A phenylalanine on one strand of a GCN5-related N-acetyltransferase marks the site considered here, where that strand lies beside a helix bearing alanines, arginines and a leucine. The binder is a 63-residue minibinder. Every structure and effect described below is a model's prediction, and none has been tested by experiment.

Target sequence: MAQPRLTIVPCTLAQANEYIRRYHRHHGPVRGHKFSLAVADESGQIRGVATIGRPVARGLDDGWTLEVTRVATDGCPNACSALYAAAWRAARALGYRRLVTYTLTTESGSSLLGAGYKCIGLAGGGTWNRPNCGRSRLDKHPLEKKLRWEVSDRRPYLQNEDVGGIIPNEA

Starting binder: EIYELKGNPDKGKVYLEVDEDDEDDDDYYGIAYIFDKDGNLIMKISLDVDSSLDKSRWKKIKN

Backbone model:
């Protein structure tokens, strides 16, 4: 059985939020939004959406880094990986050098790996899920951790974030 | 209105089309057209104009 062929199509923030509301309960306001996109199958049905904006973490908001802030799908195979891959292609084409996103440690990273992201490691201290998880062990699990995932433009991956994440100055 | 992105690391062109015909408070967006180095359209995306249309990054090429 062939998997659906998916195509990236434009999607406004309003359309993305409507889709997210349908397949997820509520979500907080999107701040620092830059662009959004969707995937459609061969019949034109939207199978998922993603929103991309400025990083929530202030230390990452350097003018050259974006974050995939929300992803929602109807469960279509490969929709998440297609959205994550397209998000990076779009961010890079717009001149950004790094795209980040987060998963709970209990979530599979397979769609991110398939889209070429690298797991950077645990992000400190946070106790909250991403809004699109739908189910949360909020204040009851202060040690719940997130994984940071990253894709970047030709930067050496041997550097870690504790050196400031600075792009080498290439003359 | 049409804008062109100044520079592109992939050597393709990126254009932003802004729909100035609609009255919009909550959906002021444009469609970005991303081309590869050979001129093939590889993607269309929706960009938020207020946060994305930075005159230092974009050049207006058509009214």
């Amino acid at each position: 059985m062939a998997q659906p062929r998916l195509t990236i199509v434009p999607c406004t923030l309003a359309q993305a939020n409507e889709y997210i509301r349908r397949y997820h309960r509520h979500h907080g306001p999107v701040r620092g939004h830059k662009f959004s996109l969707a995937v459609a199958d061969e019949s034109g049905q939207i199978r998922g959406v993603a929103t991309i904006g400025r990083p929530v973490a202030r230390g990452l908001d350097d003018g050259w880094t974006l974050e995939v802030t929300r992803v929602a799908t109807d469960g279509c195979p490969n929709a998440c990986s297609a959205l994550y891959a397209a998000a990076w292609r779009a961010a890079r084409a717009l001149g950004y050098r790094r795209l980040v996103t987060y998963t709970l440690t209990t979530e599979s990273g397979s769609s991110l790996l398939g889209a070429g992201y690298k797991c950077i490691g645990l992000a400190g201290g946070g106790t909250w899920n991403r809004p699109n998880c739908g189910r949360s062990r909020l204040d009851k699990h202060p040690l719940e951790k997130k994984l940071r995932w990253e894709v970047s433009d030709r930067r050496p991956y041997l550097q870690n974030e504790d050196v400031g994440g600075i792009i080498p100055n290439e003359a | 209105e049409i804008y062109e992105l100044k520079g592109n690391p992939d050597k393709g062109k990126v254009y932003l089309e802004v729909d100035e015909d609609d009255e919009d408070d909550d959906d002021y967006y444009g469609i970005a057209y991303i081309f590869d180095k050979d001129g093939n359209l590889i993607m269309k995306i929706s960009l938020d104009v207020d946060s994305s249309l930075d005159k230092s990054r974009w050049k207006k090429i058509k009214n």

In the starting model, binder Ser46 and Asp48 form backbone hydrogen bonds with target Ser36 and Lys34, pairing strand with strand. Binder Ile45 and Leu47 rest against the target's phenylalanine, Phe35, while binder Leu5, Val14, Ile34, Met43 and Trp58 cover the helix. This design is the current lead as the rounds begin.

Round 1 changes binder Gly7 to Lys, which is predicted to leave binding on par with the current lead. The loop glycine has no lasting contact, and the lysine only grazes target Ala93. Nearby, binder Asn8 and Asp10 settle against target Ala93 and Arg92, without evident benefit. The edit is not kept.

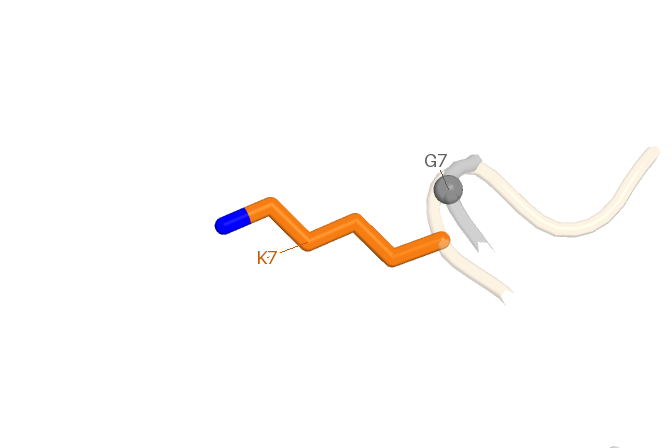
Gly7 to Lys, with the old side chain in gray and the new in orange; target residues, blue in these close-ups, are too distant to appear here. Throughout, dashed lines are the polar contacts of just the one model drawn; the text counts only contacts that most of the models share.

Round 2 changes Asn8 to Thr, and predicted affinity is retained. The asparagine, in the same loop, only brushes target Ala93, so little seems to be lost when threonine gives up that contact. The lead is unchanged.

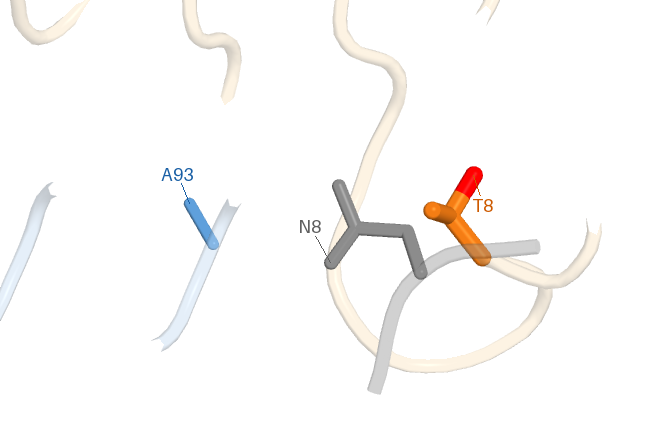
Asn8 to Thr, with target Ala93.

When binder Phe35 is changed to Tyr in round 3, modelled binding stays essentially the same. Neither ring at this third-strand position engages the target, so the added hydroxyl has no partner there. Phenylalanine stays.

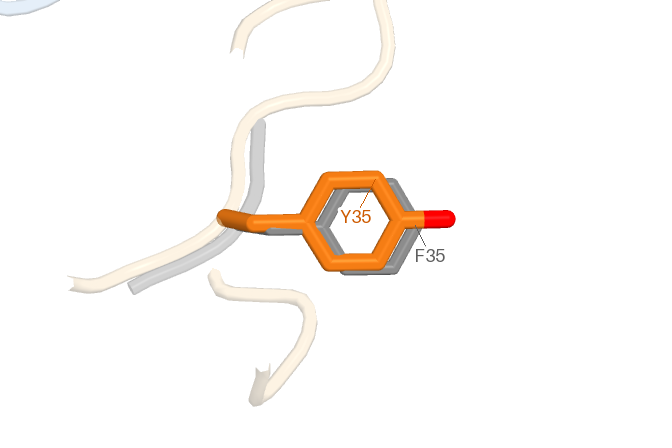
Binder Phe35 to Tyr, with no target residue close enough to draw.

In round 4, binding after Ile31 to Val is expected to match that of the current lead. Removing a methyl group from this third-strand residue ends a faint contact with target Pro10, apparently too slight to matter. The edit is set aside.

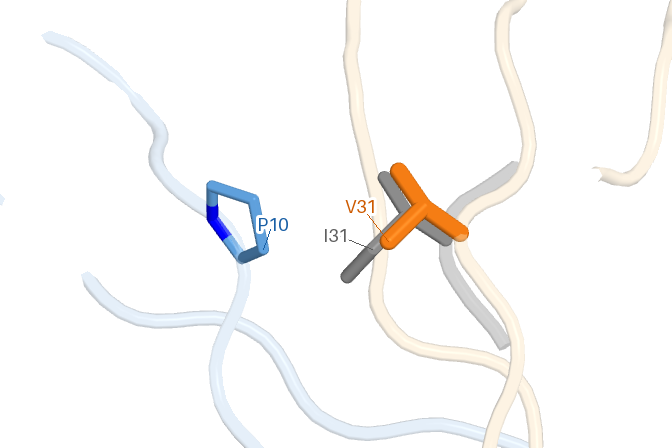
Ile31 to Val, with target Pro10.

Round 5 combines Asn8 to Phe, Met43 to Gly and Leu47 to Asp, and the binder is predicted to be far inferior to the current lead. The model cannot place it reliably, so the explanation rests on the old contacts. On the binder's fourth strand, Met43 lies among target Ile8, Ala86, Arg89 and Ala90, and Leu47 covers target Phe35. Glycine would empty the first site and could loosen the strand, while aspartate would bring a charge against an aromatic face. Phenylalanine also adds bulk to the loop near target Ala93. Any of these could contribute, and all are discarded.

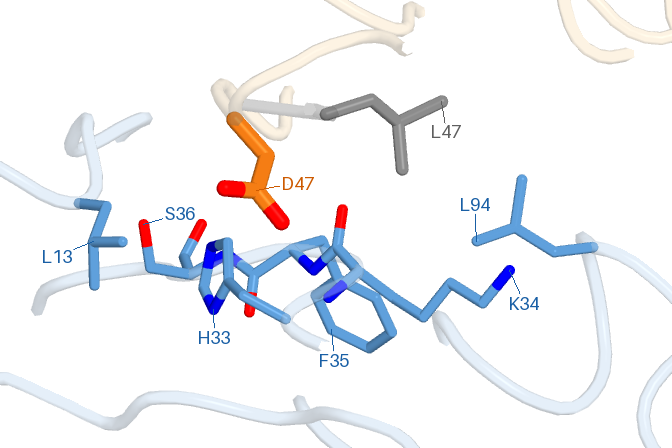
Leu47 to Asp, with the variant laid onto the earlier pose near target Leu13, His33, Lys34, Phe35, Ser36 and Leu94.

Round 6 changes Met43 to Leu, and computed affinity holds steady. The shorter, branched leucine no longer reaches target Ala86 but still meets Ile8, Arg89 and Ala90. Its nonpolar bulk appears to be an adequate substitute, though the lead keeps methionine.

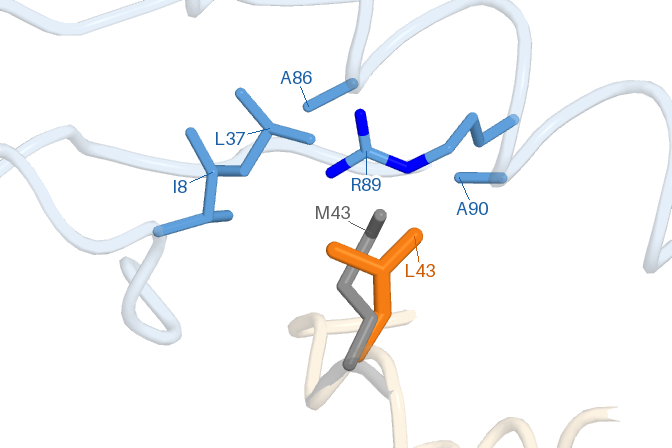
Met43 to Leu, with target Ile8, Leu37, Ala86, Arg89 and Ala90.

When Ser51 is changed to Glu in round 7, predicted binding is essentially unaltered. This loop serine hydrogen-bonds to the backbone of target His33, and its own backbone bonds to target Lys34. Glutamate keeps the latter bond and trades the former for contact with target Gly32 and His33, seemingly an even exchange. Serine remains.

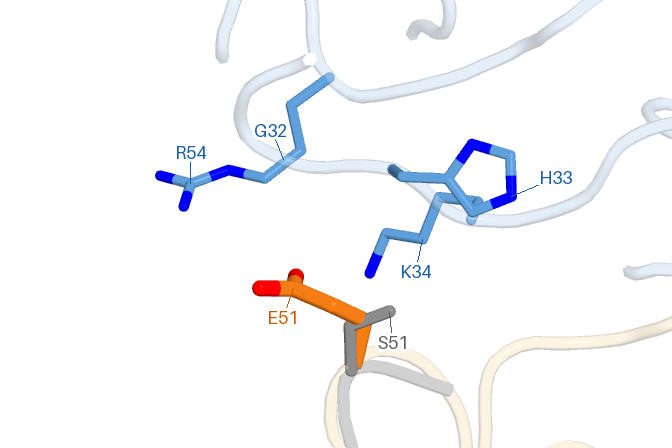
Ser51 to Glu, with target Gly32, His33, Lys34 and Arg54.

In round 8, binding after Leu5 to Val is predicted to be worse than that of the current lead. Both side chains reach from the first strand to target Leu94, but with valine, binder Val14 loses target Ala93 while binder Asn8 moves against it. The shorter side chain probably supports the nonpolar cluster over the helix less well. Leucine is retained.

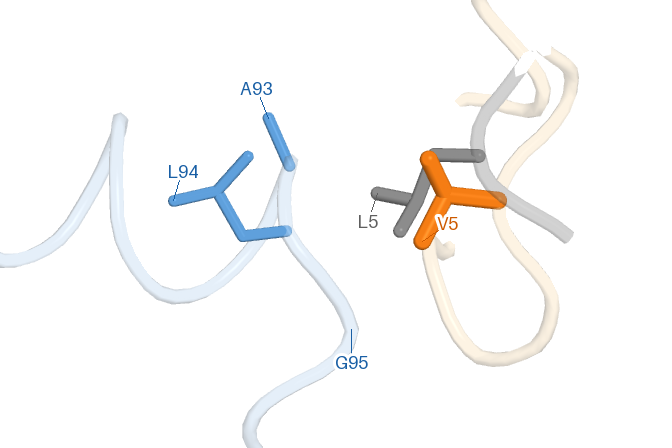
Leu5 to Val, with the old binder laid onto the new pose near target Ala93, Leu94 and Gly95.

Round 9 changes Met43 to Phe, giving a binder expected to be on par with the current lead. The ring meets the same target residues as methionine, but its neighbors adjust. Binder Ile34 gains target Leu94, binder Ile34 and Ile45 lose target Ala90, and binder Val14 loses target Ala93. The extra bulk seems to be accommodated without profit, and it is not adopted.

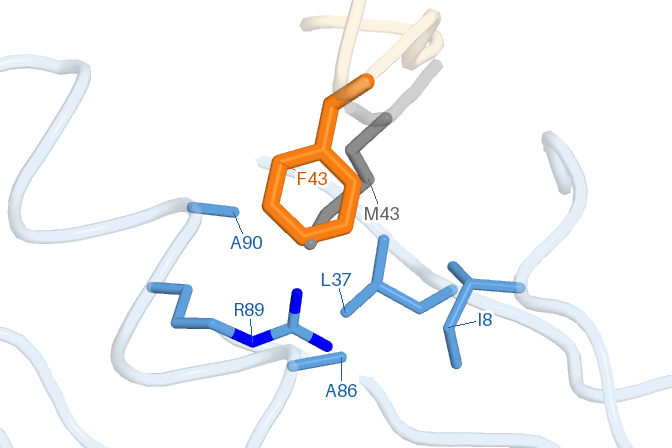
Met43 to Phe, with target Ile8, Leu37, Ala86, Arg89 and Ala90.

Round 10 changes Ser52 to Asn, and predicted affinity improves. Both loop residues hydrogen-bond to the backbone of target Lys34, so the differences lie elsewhere. Binder Ser51 now leans against target Lys34, binder Arg57 moves its hydrogen bond from the backbone of target Gly63 to that of Leu94, and binder Leu47 loses contact with target Phe35. The longer amide may let the loop sit more favorably, although these mixed changes do not establish a cause. This variant becomes the current lead.

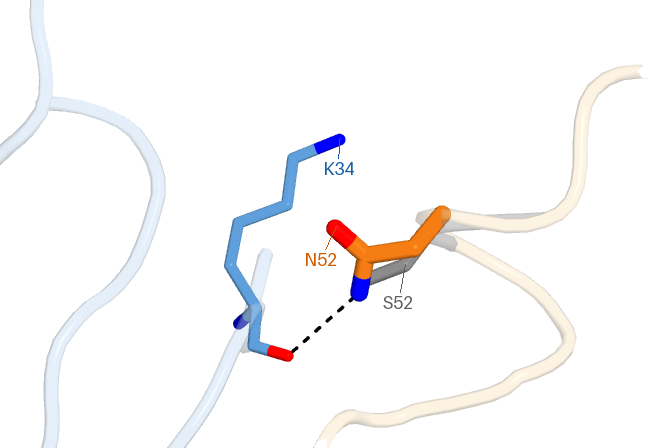
Ser52 to Asn, with target Lys34.

When Asn8 to Thr, Met43 to Ile and Ser51 to Lys are introduced together in round 11, modelled binding weakens. Position 8 is out of contact before and after. Isoleucine keeps target Ile8 and Ala86 but loses Arg89 and Ala90. Lysine keeps the backbone bond to target Lys34 but gives up both the snug contact with that residue and the hydrogen bond to target His33. These losses may add up, but the round cannot assign blame to one edit. None is carried forward.

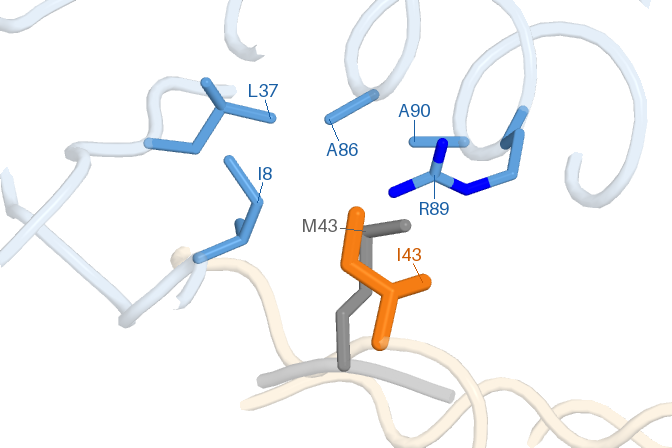
Met43 to Ile, with target Ile8, Leu37, Ala86, Arg89 and Ala90.

In round 12, binding after Gly7 to Lys, Asn8 to Thr and Tyr29 to Ser is predicted to be better than that of the current lead. Lys7 stays clear of the target, Thr8 grazes target Ala93, and the small serine on the third strand only skims target Thr12, where tyrosine had rested. Meanwhile, binder Pro9 settles onto target Arg92 and Ala93, and binder Asp10 regains the salt bridge to Arg92 seen in the starting model. A better-seated loop is a plausible explanation. The two loop edits were each neutral in the starting design, but Tyr29 to Ser is not tested alone, so the credit belongs to the combination. All three enter the current lead.

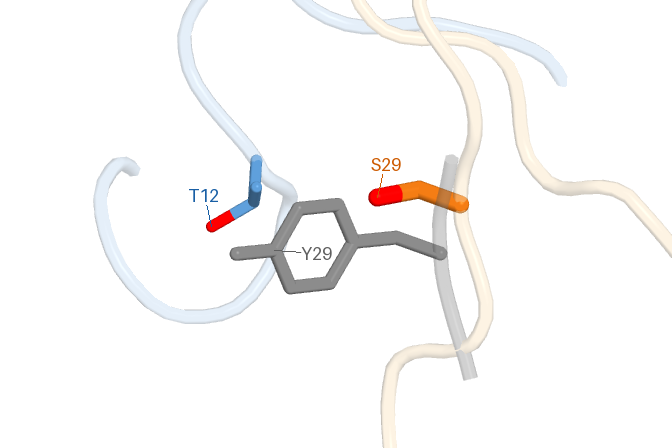
Tyr29 to Ser, with target Thr12.

Round 13 makes Met43 to Ile alone, and the binder is predicted to be on par with the current lead. Isoleucine again loses target Arg89 and Ala90, while binder Asp48 gains contact with target Lys34. In this background, a nonpolar side chain reaching target Ile8 and Ala86 appears sufficient. Methionine stays.

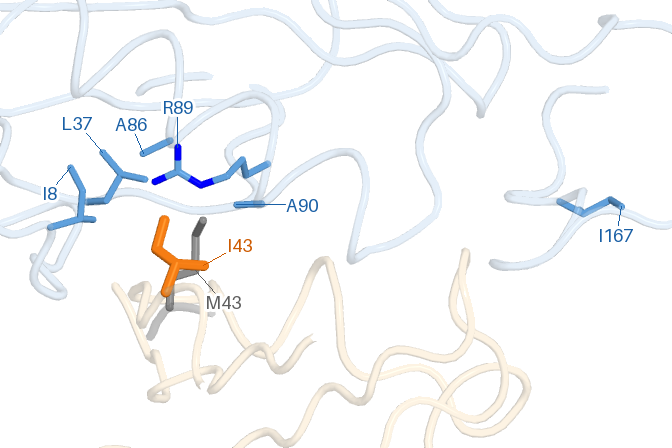
Met43 to Ile, with target Ile8, Leu37, Ala86, Arg89, Ala90 and Ile167.

Round 14 changes Lys55 to Glu, and computed affinity is maintained. Neither loop residue holds on to the target, which probably explains why reversing the charge matters so little. Binder Asp48 picks up contact with target His33, to no clear advantage, and the lead stands.

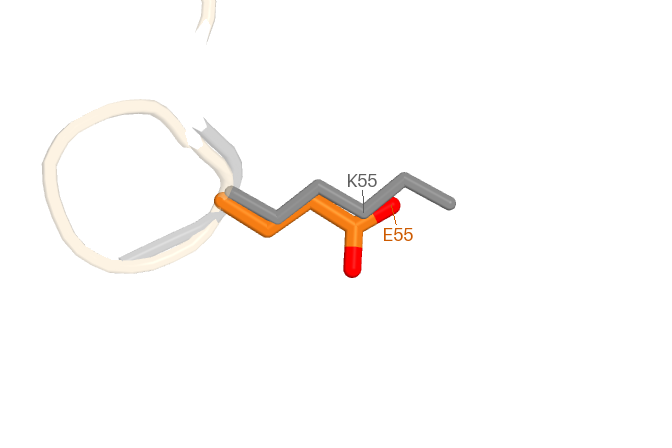
Lys55 to Glu, with no target residue close enough to draw.

When Met43 to Ile, Asp50 to Arg and Ser51 to Lys are introduced in round 15, expected binding is essentially unchanged. Isoleucine makes the same reduced contacts, loop position 50 stays off the target, and lysine loses the bond to target His33 while keeping the backbone bond to Lys34. Two of these edits also appeared in round 11, so any cost they carry seems to depend on the surrounding sequence. The set is not kept.

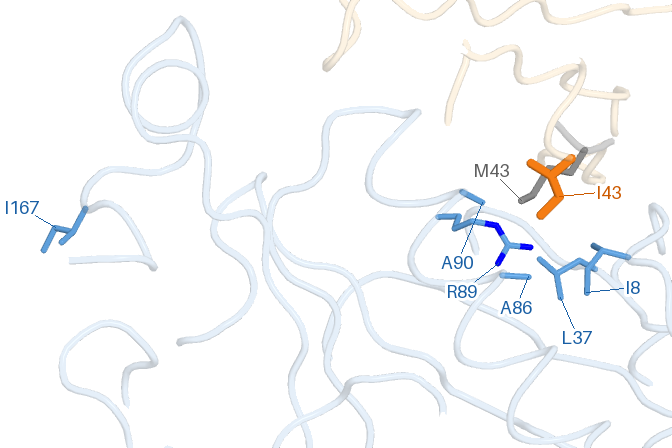
Met43 to Ile, with target Ile8, Leu37, Ala86, Arg89, Ala90 and Ile167.

In round 16, binding after Lys11 to Gly is predicted to equal that of the current lead. Neither residue makes a persistent contact, and the loop appears to tolerate glycine's added flexibility. Lysine remains.

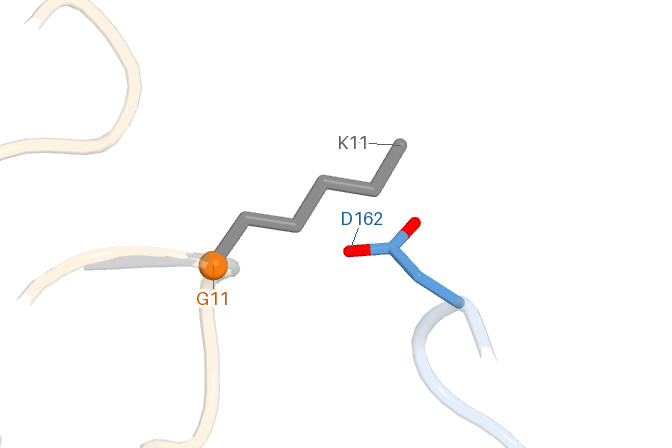
Lys11 to Gly, with the old binder laid onto the new pose near target Asp162.

Round 17 changes Lys37 to Met, leaving modelled binding level with the current lead. This loop position has no stable partner on the target, whether it is charged or nonpolar, and the edit is dropped.

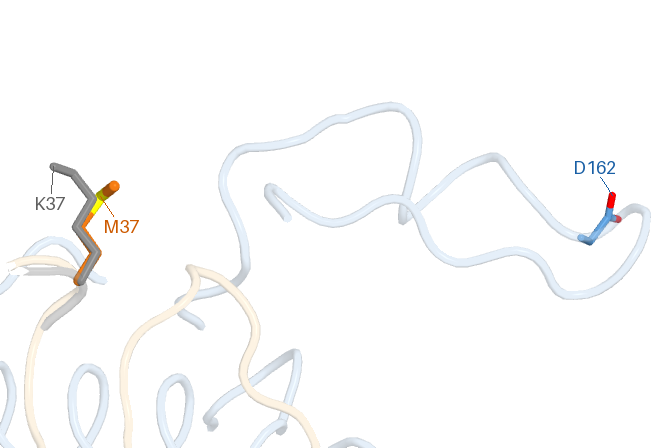
Lys37 to Met, with target Asp162.

The best design is therefore the one from round 12, carrying Gly7 to Lys, Asn8 to Thr, Tyr29 to Ser and Ser52 to Asn. It is predicted to bind better than the starting design, and its interface is modelled with confidence.

Final binder: EIYELKKTPDKGKVYLEVDEDDEDDDDYSGIAYIFDKDGNLIMKISLDVDSNLDKSRWKKIKN

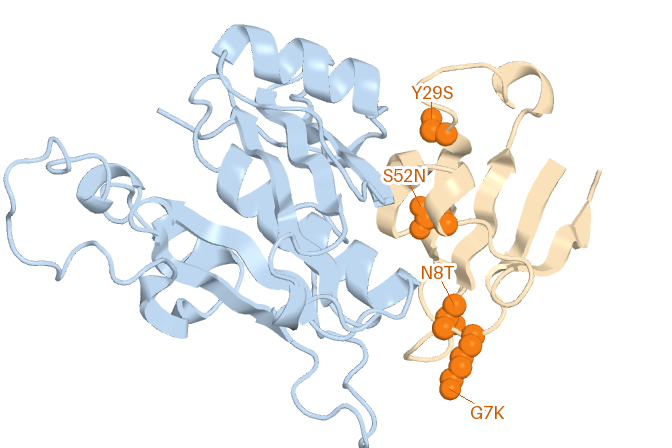
The final complex, with the target in pale blue, the binder in pale orange and the side chains that differ from the start as orange spheres.

The predictions favor a binder that pairs its backbone with the target's strand at positions 46 and 48 and surrounds that pairing with nonpolar side chains. In the final model, binder Ile45 and Leu47 cover target Phe35, while binder Leu5, Val14, Ile34 and Trp58 cover the helix at target Ala90, Ala93 and Leu94. Binder position 5 prefers leucine to valine. Position 43, facing target Ile8 and the helix, accepts methionine, leucine, phenylalanine or isoleucine as single edits.

At the rim, the predictions favor binder Asn52 bonded to the backbone of target Lys34, and binder Pro9 and Asp10 seated against target Arg92, an arrangement seen with Lys7, Thr8 and Ser29 together. Binder Asp27 and Arg57 add hydrogen bonds to the target's backbone, and the edits tried at binder positions 11, 35, 37 and 55 make little difference. The changes to avoid are shortening binder Leu5, stripping nonpolar side chains from positions 43 and 47 together, and assuming that edits tolerated in one design will be harmless when combined in another.